# Mutations in a minibinder against a Brucella phage tail assembly protein

The target is a phage tail assembly protein from Brucella, with the sequence: MKTIQLDYPIEIDGKRIDALVLHRPKAKDMIAIGDHLPKIMALKDGDEDNAANMNADMFRAMVAFVGTLSDIGEVAAMELDFKDLIKGVEEATEVLGEPEASDGEEKTGA

The starting minibinder has the sequence: SEEEERRARRALLAEVNEIKREGREAVRRRRRERRRRGASLRERVFLAALAMKLFFKYFYIRGKIRMGEGSPEEIRELIEELREIAERIA

Backbone model:
């Protein structure tokens, strides 16, 4: 779990949001983000220009990613300052990307 | 045999985990280097997008392997896609 302070707090339905509290992915989170998965997994062939991969679909995926993993939802995440959105993506991919170690695979004997 | 299948599954997971770790390390290295150079916002956003693609591909492939879903050929192709993303970052 990781807390990110927003540089530009937002207000949603009269509530102030000044931080993102990122949690480990749950099944429902992967389902919610998975609606954007084809867009994320589809790479454009024959064009490796960085700009070609920076389209609205990718930004929508980032919004879904951050909104879901912070529990603020996609609607609230759409209101994030762009800088805070990118910070959220960076922290989530760095902190939450490690699976738990396979601690259940320690040798117990034959 | 059942044990051979479990061993093969573990080997695939180990391979996927290694690629993910290498990609994650590459992302961290490039972020640090670009911060020192004062990299543009565009470069920062692109790297974040690649890191997110790596994240999704990793969890997607890991899930399929753990659930025993997909043919061996399909899994190998997904692993190759993951490796390409990690190499593009590096």
């Amino acid at each position: 779990m990781k807390t990110i302070q927003l540089d530009y707090p937002i207000e949603i339905d009269g509530k102030r949001i000044d931080a993102l509290v990122l949690h480990r992915p749950k099944a429902k989170d992967m389902i919610a983000i998975g609606d954007h998965l084809p867009k994320i997994m589809a790479l454009k062939d024959g064009d490796e220009d960085n700009a070609a991969n920076m389209n609205a679909d990718m930004f929508r995926a980032m919004v879904a990613f951050v909104g879901t993993l912070s529990d603020i939802g996609e609607v609230a995440a759409m209101e994030l300052d762009f800088k805070d959105l990118i910070k959220g993506v960076e922290e989530a991919t760095e902190v939450l990307g490690e699976p738990e170690a396979s601690d259940g695979e320690e040798k117990t004997g034959a | 045999s059942e044990e051979e299948e479990r061993r093969a599954r573990r080997a695939l997971l180990a391979e996927v985990n290694e690629i993910k770790r290498e990609g994650r390390e590459a992302v961290r290295r490039r972020r640090r280097e670009r911060r020192r150079r004062g990299a543009s916002l565009r470069e920062r956003v692109f790297l974040a997008a690649l890191a997110m693609k790596l994240f999704f591909k990793y969890f997607y492939i890991r899930g399929k392997i753990r659930m025993g879903e997909g043919s061996p050929e399909e899994i190998r192709e997904l692993i190759e896609e993951l490796r390409e993303i990690a190499e593009r970052i590096a």

All structures and changes in binding described here are computational predictions, not experimental observations.

## K53R

The binder mutation K53R raises predicted affinity, and this candidate becomes the incumbent, the design on which further mutations are made. On helix 2, the original lysine lies against target I40 and L43, whereas arginine keeps L43 and exchanges I40 for M58. Its longer reach may suit this hydrophobic patch while preserving the charge, although contacts also shift elsewhere.

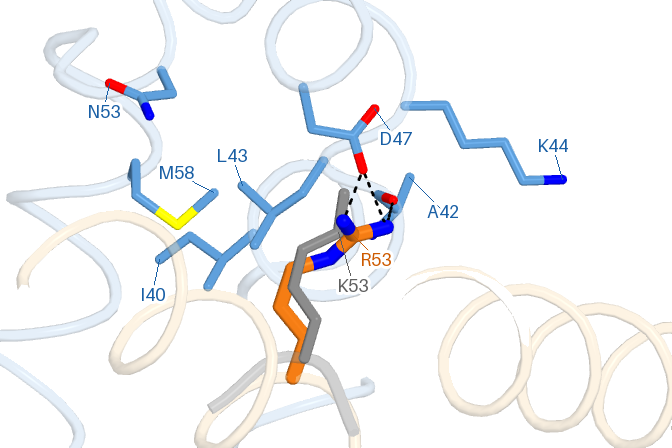
Binder K53R among target residues including I40, L43 and M58, with the old side chain in gray, the new one in orange and the target's residues in blue. These views use one predicted model apiece and draw its polar contacts as dashes; the text counts only contacts that most of the models share.

## F55V

With F55V, the candidate underperforms the incumbent in silico and is set aside. The helix 2 phenylalanine covers target T93, L96 and G97. Valine retains T93 and L96 and reaches target F65, but loses G97, and binder K20 loses its hydrogen bond to the backbone of target E98. A short, branched side chain probably cannot span this surface as the ring does.

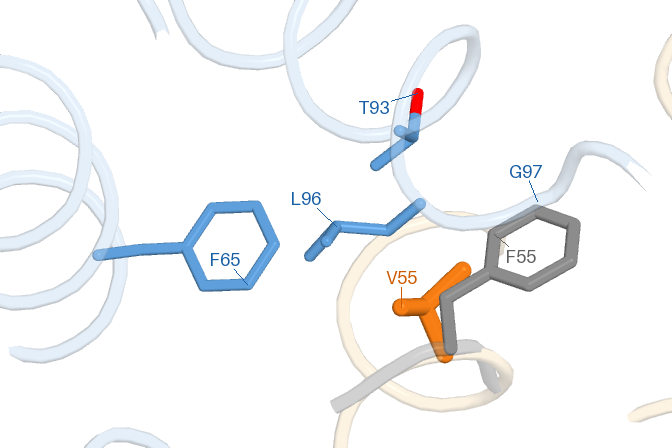
Binder F55V with target F65, T93, L96 and G97.

## A48V/Y60A

Predicted affinity falls with A48V/Y60A, and neither helix 2 mutation is kept. Binder A48 touches target V89, and valine extends that contact to M62 and E90. Alanine at position 60 gives up the tyrosine's marginal contact with target M30. Crowding by the valine or removal of the ring could be responsible, but the two effects cannot be separated.

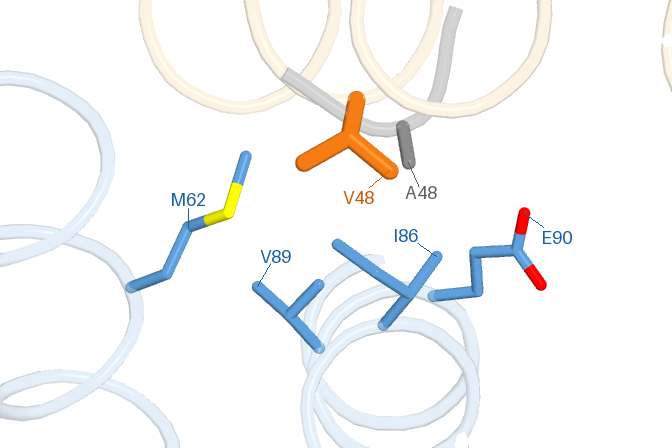
Binder A48V with target M62, I86, V89 and E90.

## R44K/A51E

R44K/A51E brings a large predicted loss and is rejected. On the incumbent's helix 2, R44 rests against target I86 and forms a salt bridge with E90, while binder A51 sits against target T93. The candidate cannot be placed reliably on the target, so its contacts are unknown. Lysine may reproduce the arginine's bridge poorly, or glutamate may be too bulky and too negative for a site near target E90 and E94.

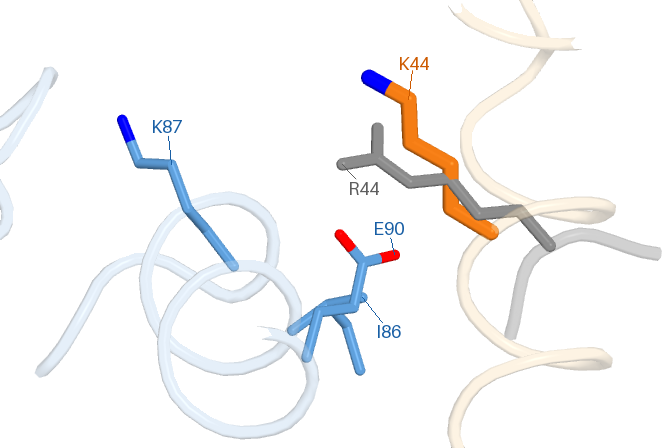
Binder R44K with target I86, K87 and E90.

## A49L

The A49L candidate underperforms in silico, so alanine stays. This helix 2 alanine meets target M58, and leucine additionally reaches L43 and M62, while binder V45 loses contact with target F59. The extra bulk may disturb neighboring packing even though its chemistry matches the hydrophobic surroundings.

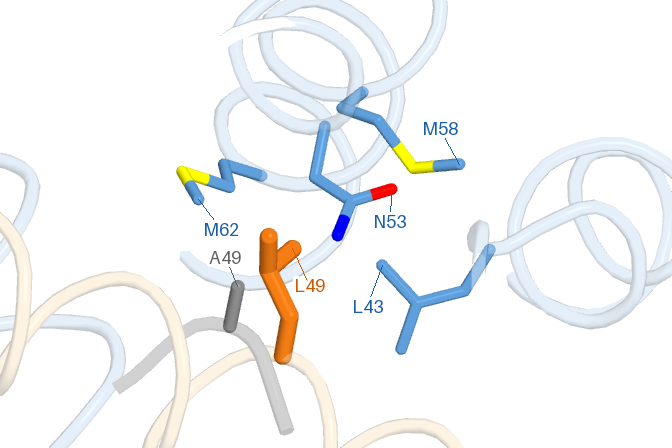
Binder A49L with target L43, N53, M58 and M62.

## R28K/M52S

Predicted affinity falls steeply for R28K/M52S, which is discarded. On helix 1, lysine fails to maintain the salt bridge from binder R28 to target E94. On helix 2, M52 nestles against target A61, M62 and F65, whereas serine only grazes M58, F65, V89 and T93. A small polar residue plausibly leaves this hydrophobic site underfilled, although the lost bridge may also contribute.

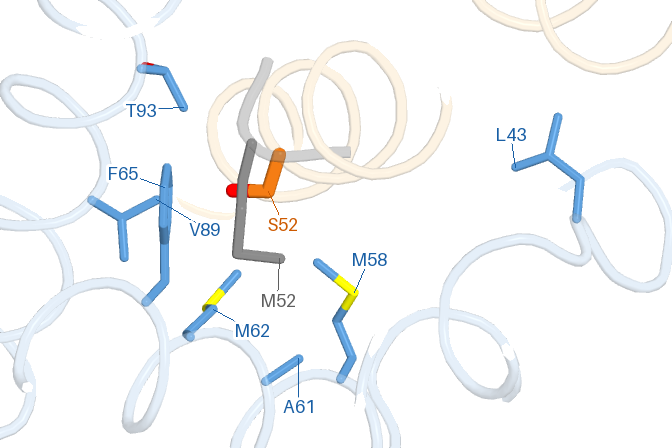
Binder M52S among target residues including M58, A61, M62 and F65.

## R44Q

R44Q alone causes a large predicted loss and is not retained. The contact with target I86 and the salt bridge to E90 disappear, and the binder adopts a different pose in which the glutamine merely brushes target L37. Glutamine is polar but uncharged, which suggests that the arginine's pairing with E90 helps fix the orientation of the whole binder.

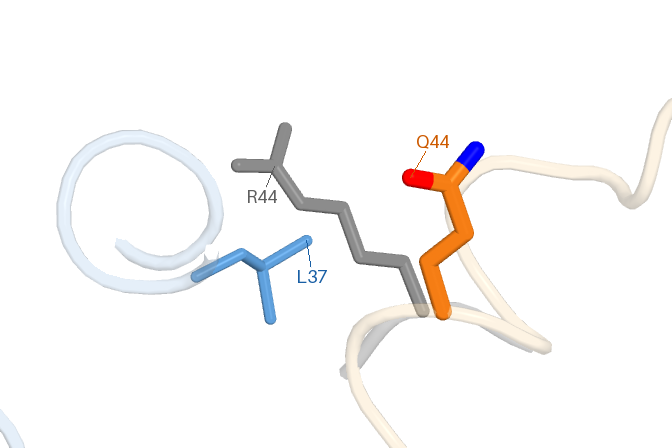
Binder R44Q near target L37, with the old binder superimposed on the new pose.

## A14R/F56T

A14R/F56T outperforms the incumbent in silico and replaces it, so both mutations carry forward with K53R. Position 14, on helix 1, makes no persistent target contact as either residue. On helix 2, F56 lies against target M30, I33 and G34, while threonine meets I33 and L37. Binder K20 also gains a salt bridge to target D103, and binder R42 a contact with target M54. The smaller side chain may let the helix settle differently, and the added positive charge may complement the acidic target, but neither mutation is tested alone.

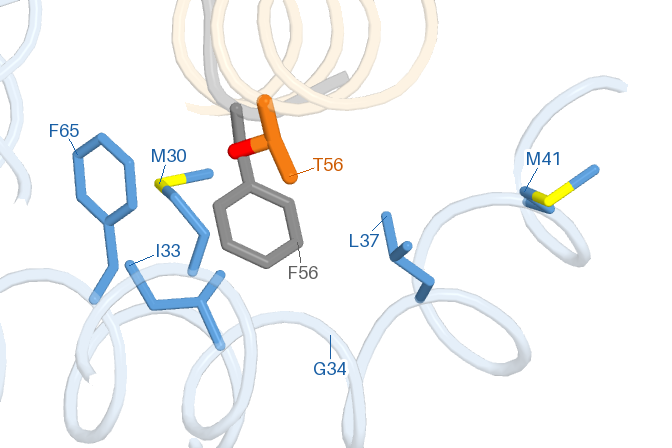
Binder F56T among target residues including M30, I33, G34 and L37.

## R66N

R66N leaves predicted affinity essentially unchanged, and the incumbent stands. The helix 2 arginine only skims target S102, and asparagine has no lasting partner. This peripheral contact appears to contribute little.

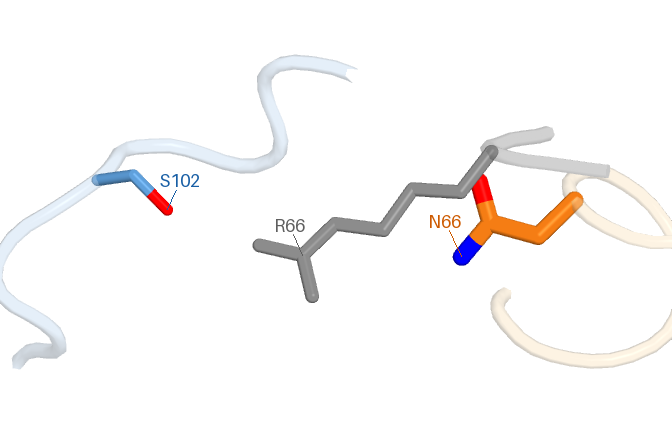
Binder R66N with target S102.

## R21A

The R21A candidate performs on a par with the incumbent in silico and is not adopted. Neither side chain at this helix 1 position engages the target consistently, which probably explains why shortening it is tolerated.

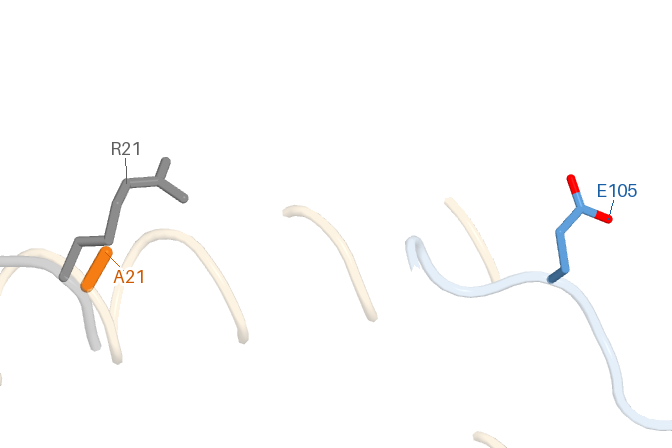
Binder R21A with target E105.

## F55V/R66K

F55V/R66K gives a predicted loss and is dropped. Valine touches target F65 and L96 but lacks the ring's contacts with T93 and G97, while lysine loses the faint contact with target S102. F55V is the likelier cause, since it underperformed alone on the earlier incumbent and position 66 tolerates asparagine.

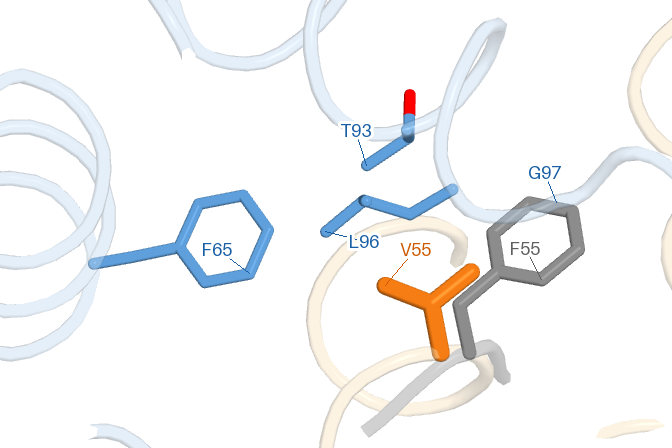
Binder F55V beside target F65, T93, L96 and G97.

## R44D/M52L

The R44D/M52L candidate underperforms by a wide margin in silico and is rejected. The pose changes, leaving the aspartate with only a glancing contact to target L37 in place of the arginine's bridge to E90. Leucine still meets the methionine's partners, target A61, M62 and F65, and adds I40 and M58. Given the R44Q result, reversing the charge opposite E90 is the more plausible cause, though the effect of M52L remains unresolved.

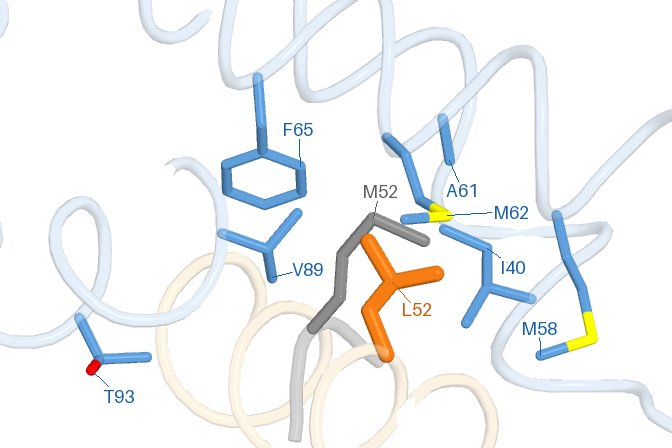
Binder M52L among target residues including I40, M58, A61, M62 and F65.

## R28Y/R42Q

With R28Y/R42Q, predicted affinity falls, and both arginines stay. Tyrosine gives up the salt bridge to target E94 and finds no stable replacement. On helix 2, R42 lies along target loop residues N50 and M54, whereas glutamine touches target A51 and hydrogen bonds to the backbone of D49. Each mutation removes a positive charge from a binder facing an acidic target, and either could account for the loss.

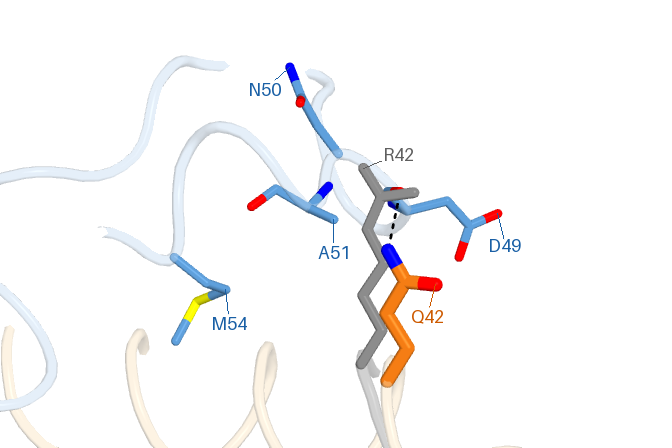
Binder R42Q with target D49, N50, A51 and M54.

## F55H

A predicted loss follows F55H, so phenylalanine is retained. Histidine preserves the contacts with target T93 and L96 but, like valine, misses G97. A ring alone appears insufficient, and the size and hydrophobicity of phenylalanine probably matter.

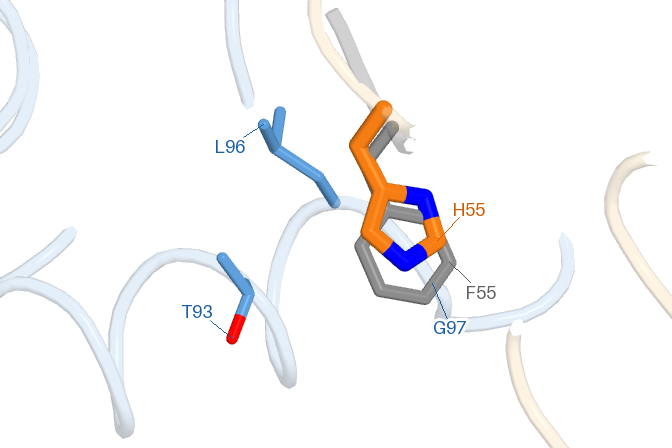
Binder F55H with target T93, L96 and G97.

## R44H/F55Q

R44H/F55Q sharply lowers predicted affinity and is discarded. In the altered pose, histidine trades target I86 and E90 for a slight contact with L37. Glutamine leaves target T93, L96 and G97 and only brushes N53, M54 and M58. Both binder positions are sensitive to single substitutions, so both mutations may contribute.

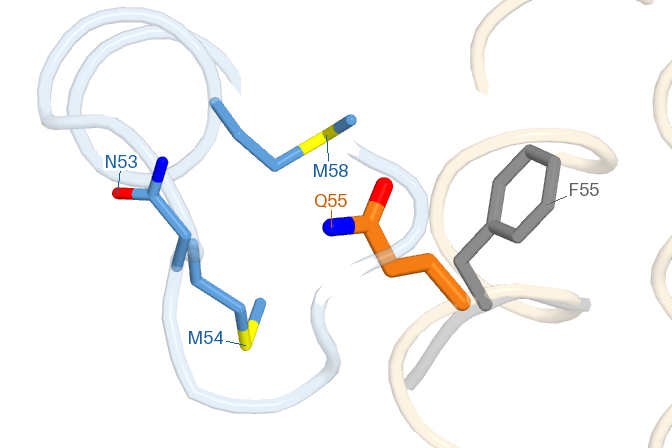
Binder F55Q near target N53, M54 and M58, with the old binder superimposed on the new pose.

## A49G/E81D

A49G/E81D produces no clear predicted gain or loss and is not carried forward. Glycine loosens the alanine's contact with target M58 and grazes M62. On helix 3, E81 has a marginal contact with target M41, whereas aspartate forms a salt bridge with target K44. The new bridge may offset weaker packing, or both changes may be unimportant.

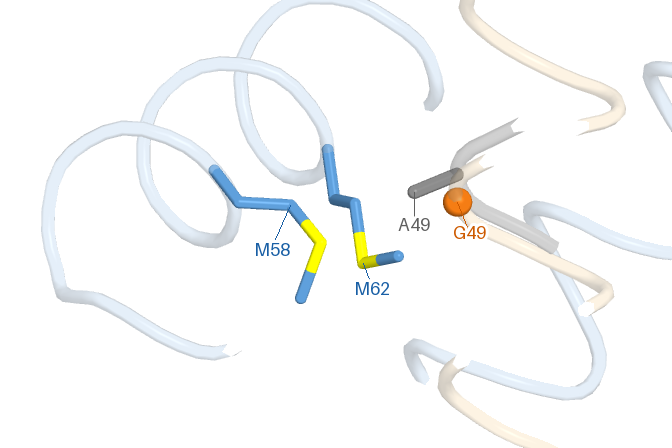
Binder A49G with target M58 and M62.

## R21I

Predicted affinity holds about level with R21I, leaving the incumbent in place. Isoleucine, like arginine, makes no sustained target contact. Together with R21A, this suggests that the interface is largely indifferent to this side chain.

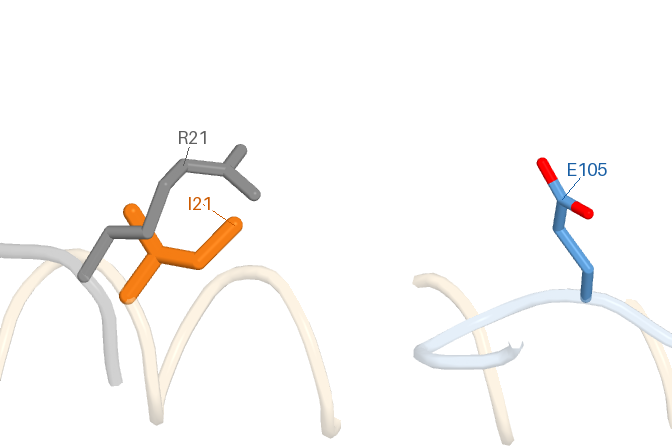
Binder R21I with target E105.

## R34H

R34H roughly matches the incumbent in silico and is not taken up. The helix 1 arginine forms a salt bridge with target E90, and histidine has no regular contact. The bridge may be dispensable because binder R31 and R44 also engage that glutamate.

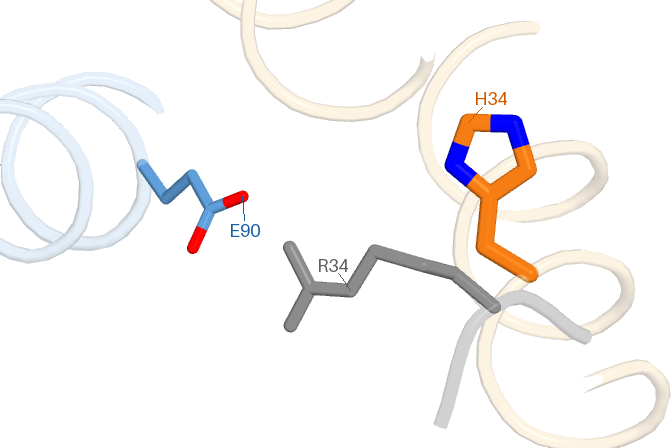
Binder R34H with target E90.

## R66Y

With R66Y, predicted affinity hardly moves, and arginine is kept. Tyrosine makes the same kind of fleeting contact with target S102 as arginine, consistent with a position at the edge of the interface.

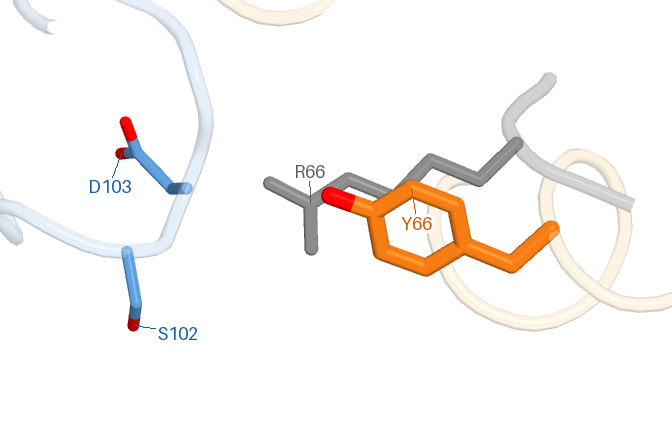
Binder R66Y with target S102 and D103.

## The resulting design: A14R/K53R/F56T

The best design overall carries A14R/K53R/F56T and shows a large predicted gain over the start, with a confidently modelled interface. Its sequence is: SEEEERRARRALLREVNEIKREGREAVRRRRRERRRRGASLRERVFLAALAMRLFTKYFYIRGKIRMGEGSPEEIRELIEELREIAERIA

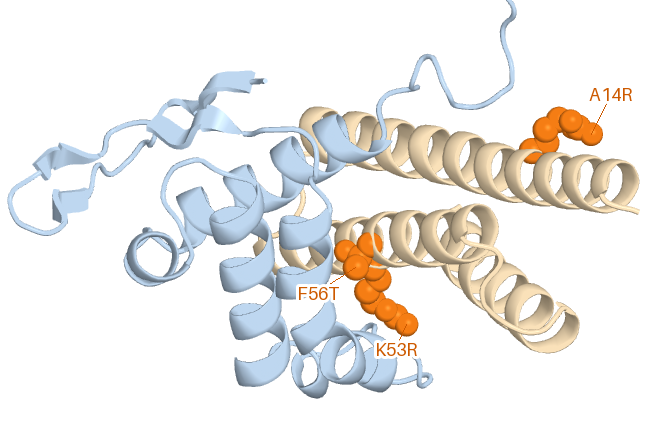
The whole final complex, with the target in pale blue, the binder in pale orange and the side chains changed by A14R/K53R/F56T as orange spheres.

## What the target favors in a binder

The predictions favor a helix 2 that lays nonpolar side chains against the target's helices, flanked by basic residues that meet its acidic ones. The clearest preferences are arginine at binder position 44, paired with target E90, and phenylalanine at 55, spanning target T93, L96 and G97. A substantial hydrophobic residue at 52, facing target A61, M62 and F65, also appears favored, although that evidence comes only from paired mutations. Binder L41 and V45 extend the nonpolar surface toward target F82 but are untested.

Arginine is preferred to lysine at 53, even though the final model shows no steady contact there, and threonine at 56 is favored in combination with arginine at 14. Around this core, binder K20, R28, R31, R62 and R88 form modelled salt bridges, while positions 21, 34 and 66 tolerate the substitutions tried.

The predictions argue against replacing R44, making position 55 smaller or more polar, and enlarging A49 to leucine. Less certainly, because the mutations come in pairs, they discourage extra bulk at 48, an acidic residue at 51, serine at 52, and the removal of binder R28, R42 or Y60.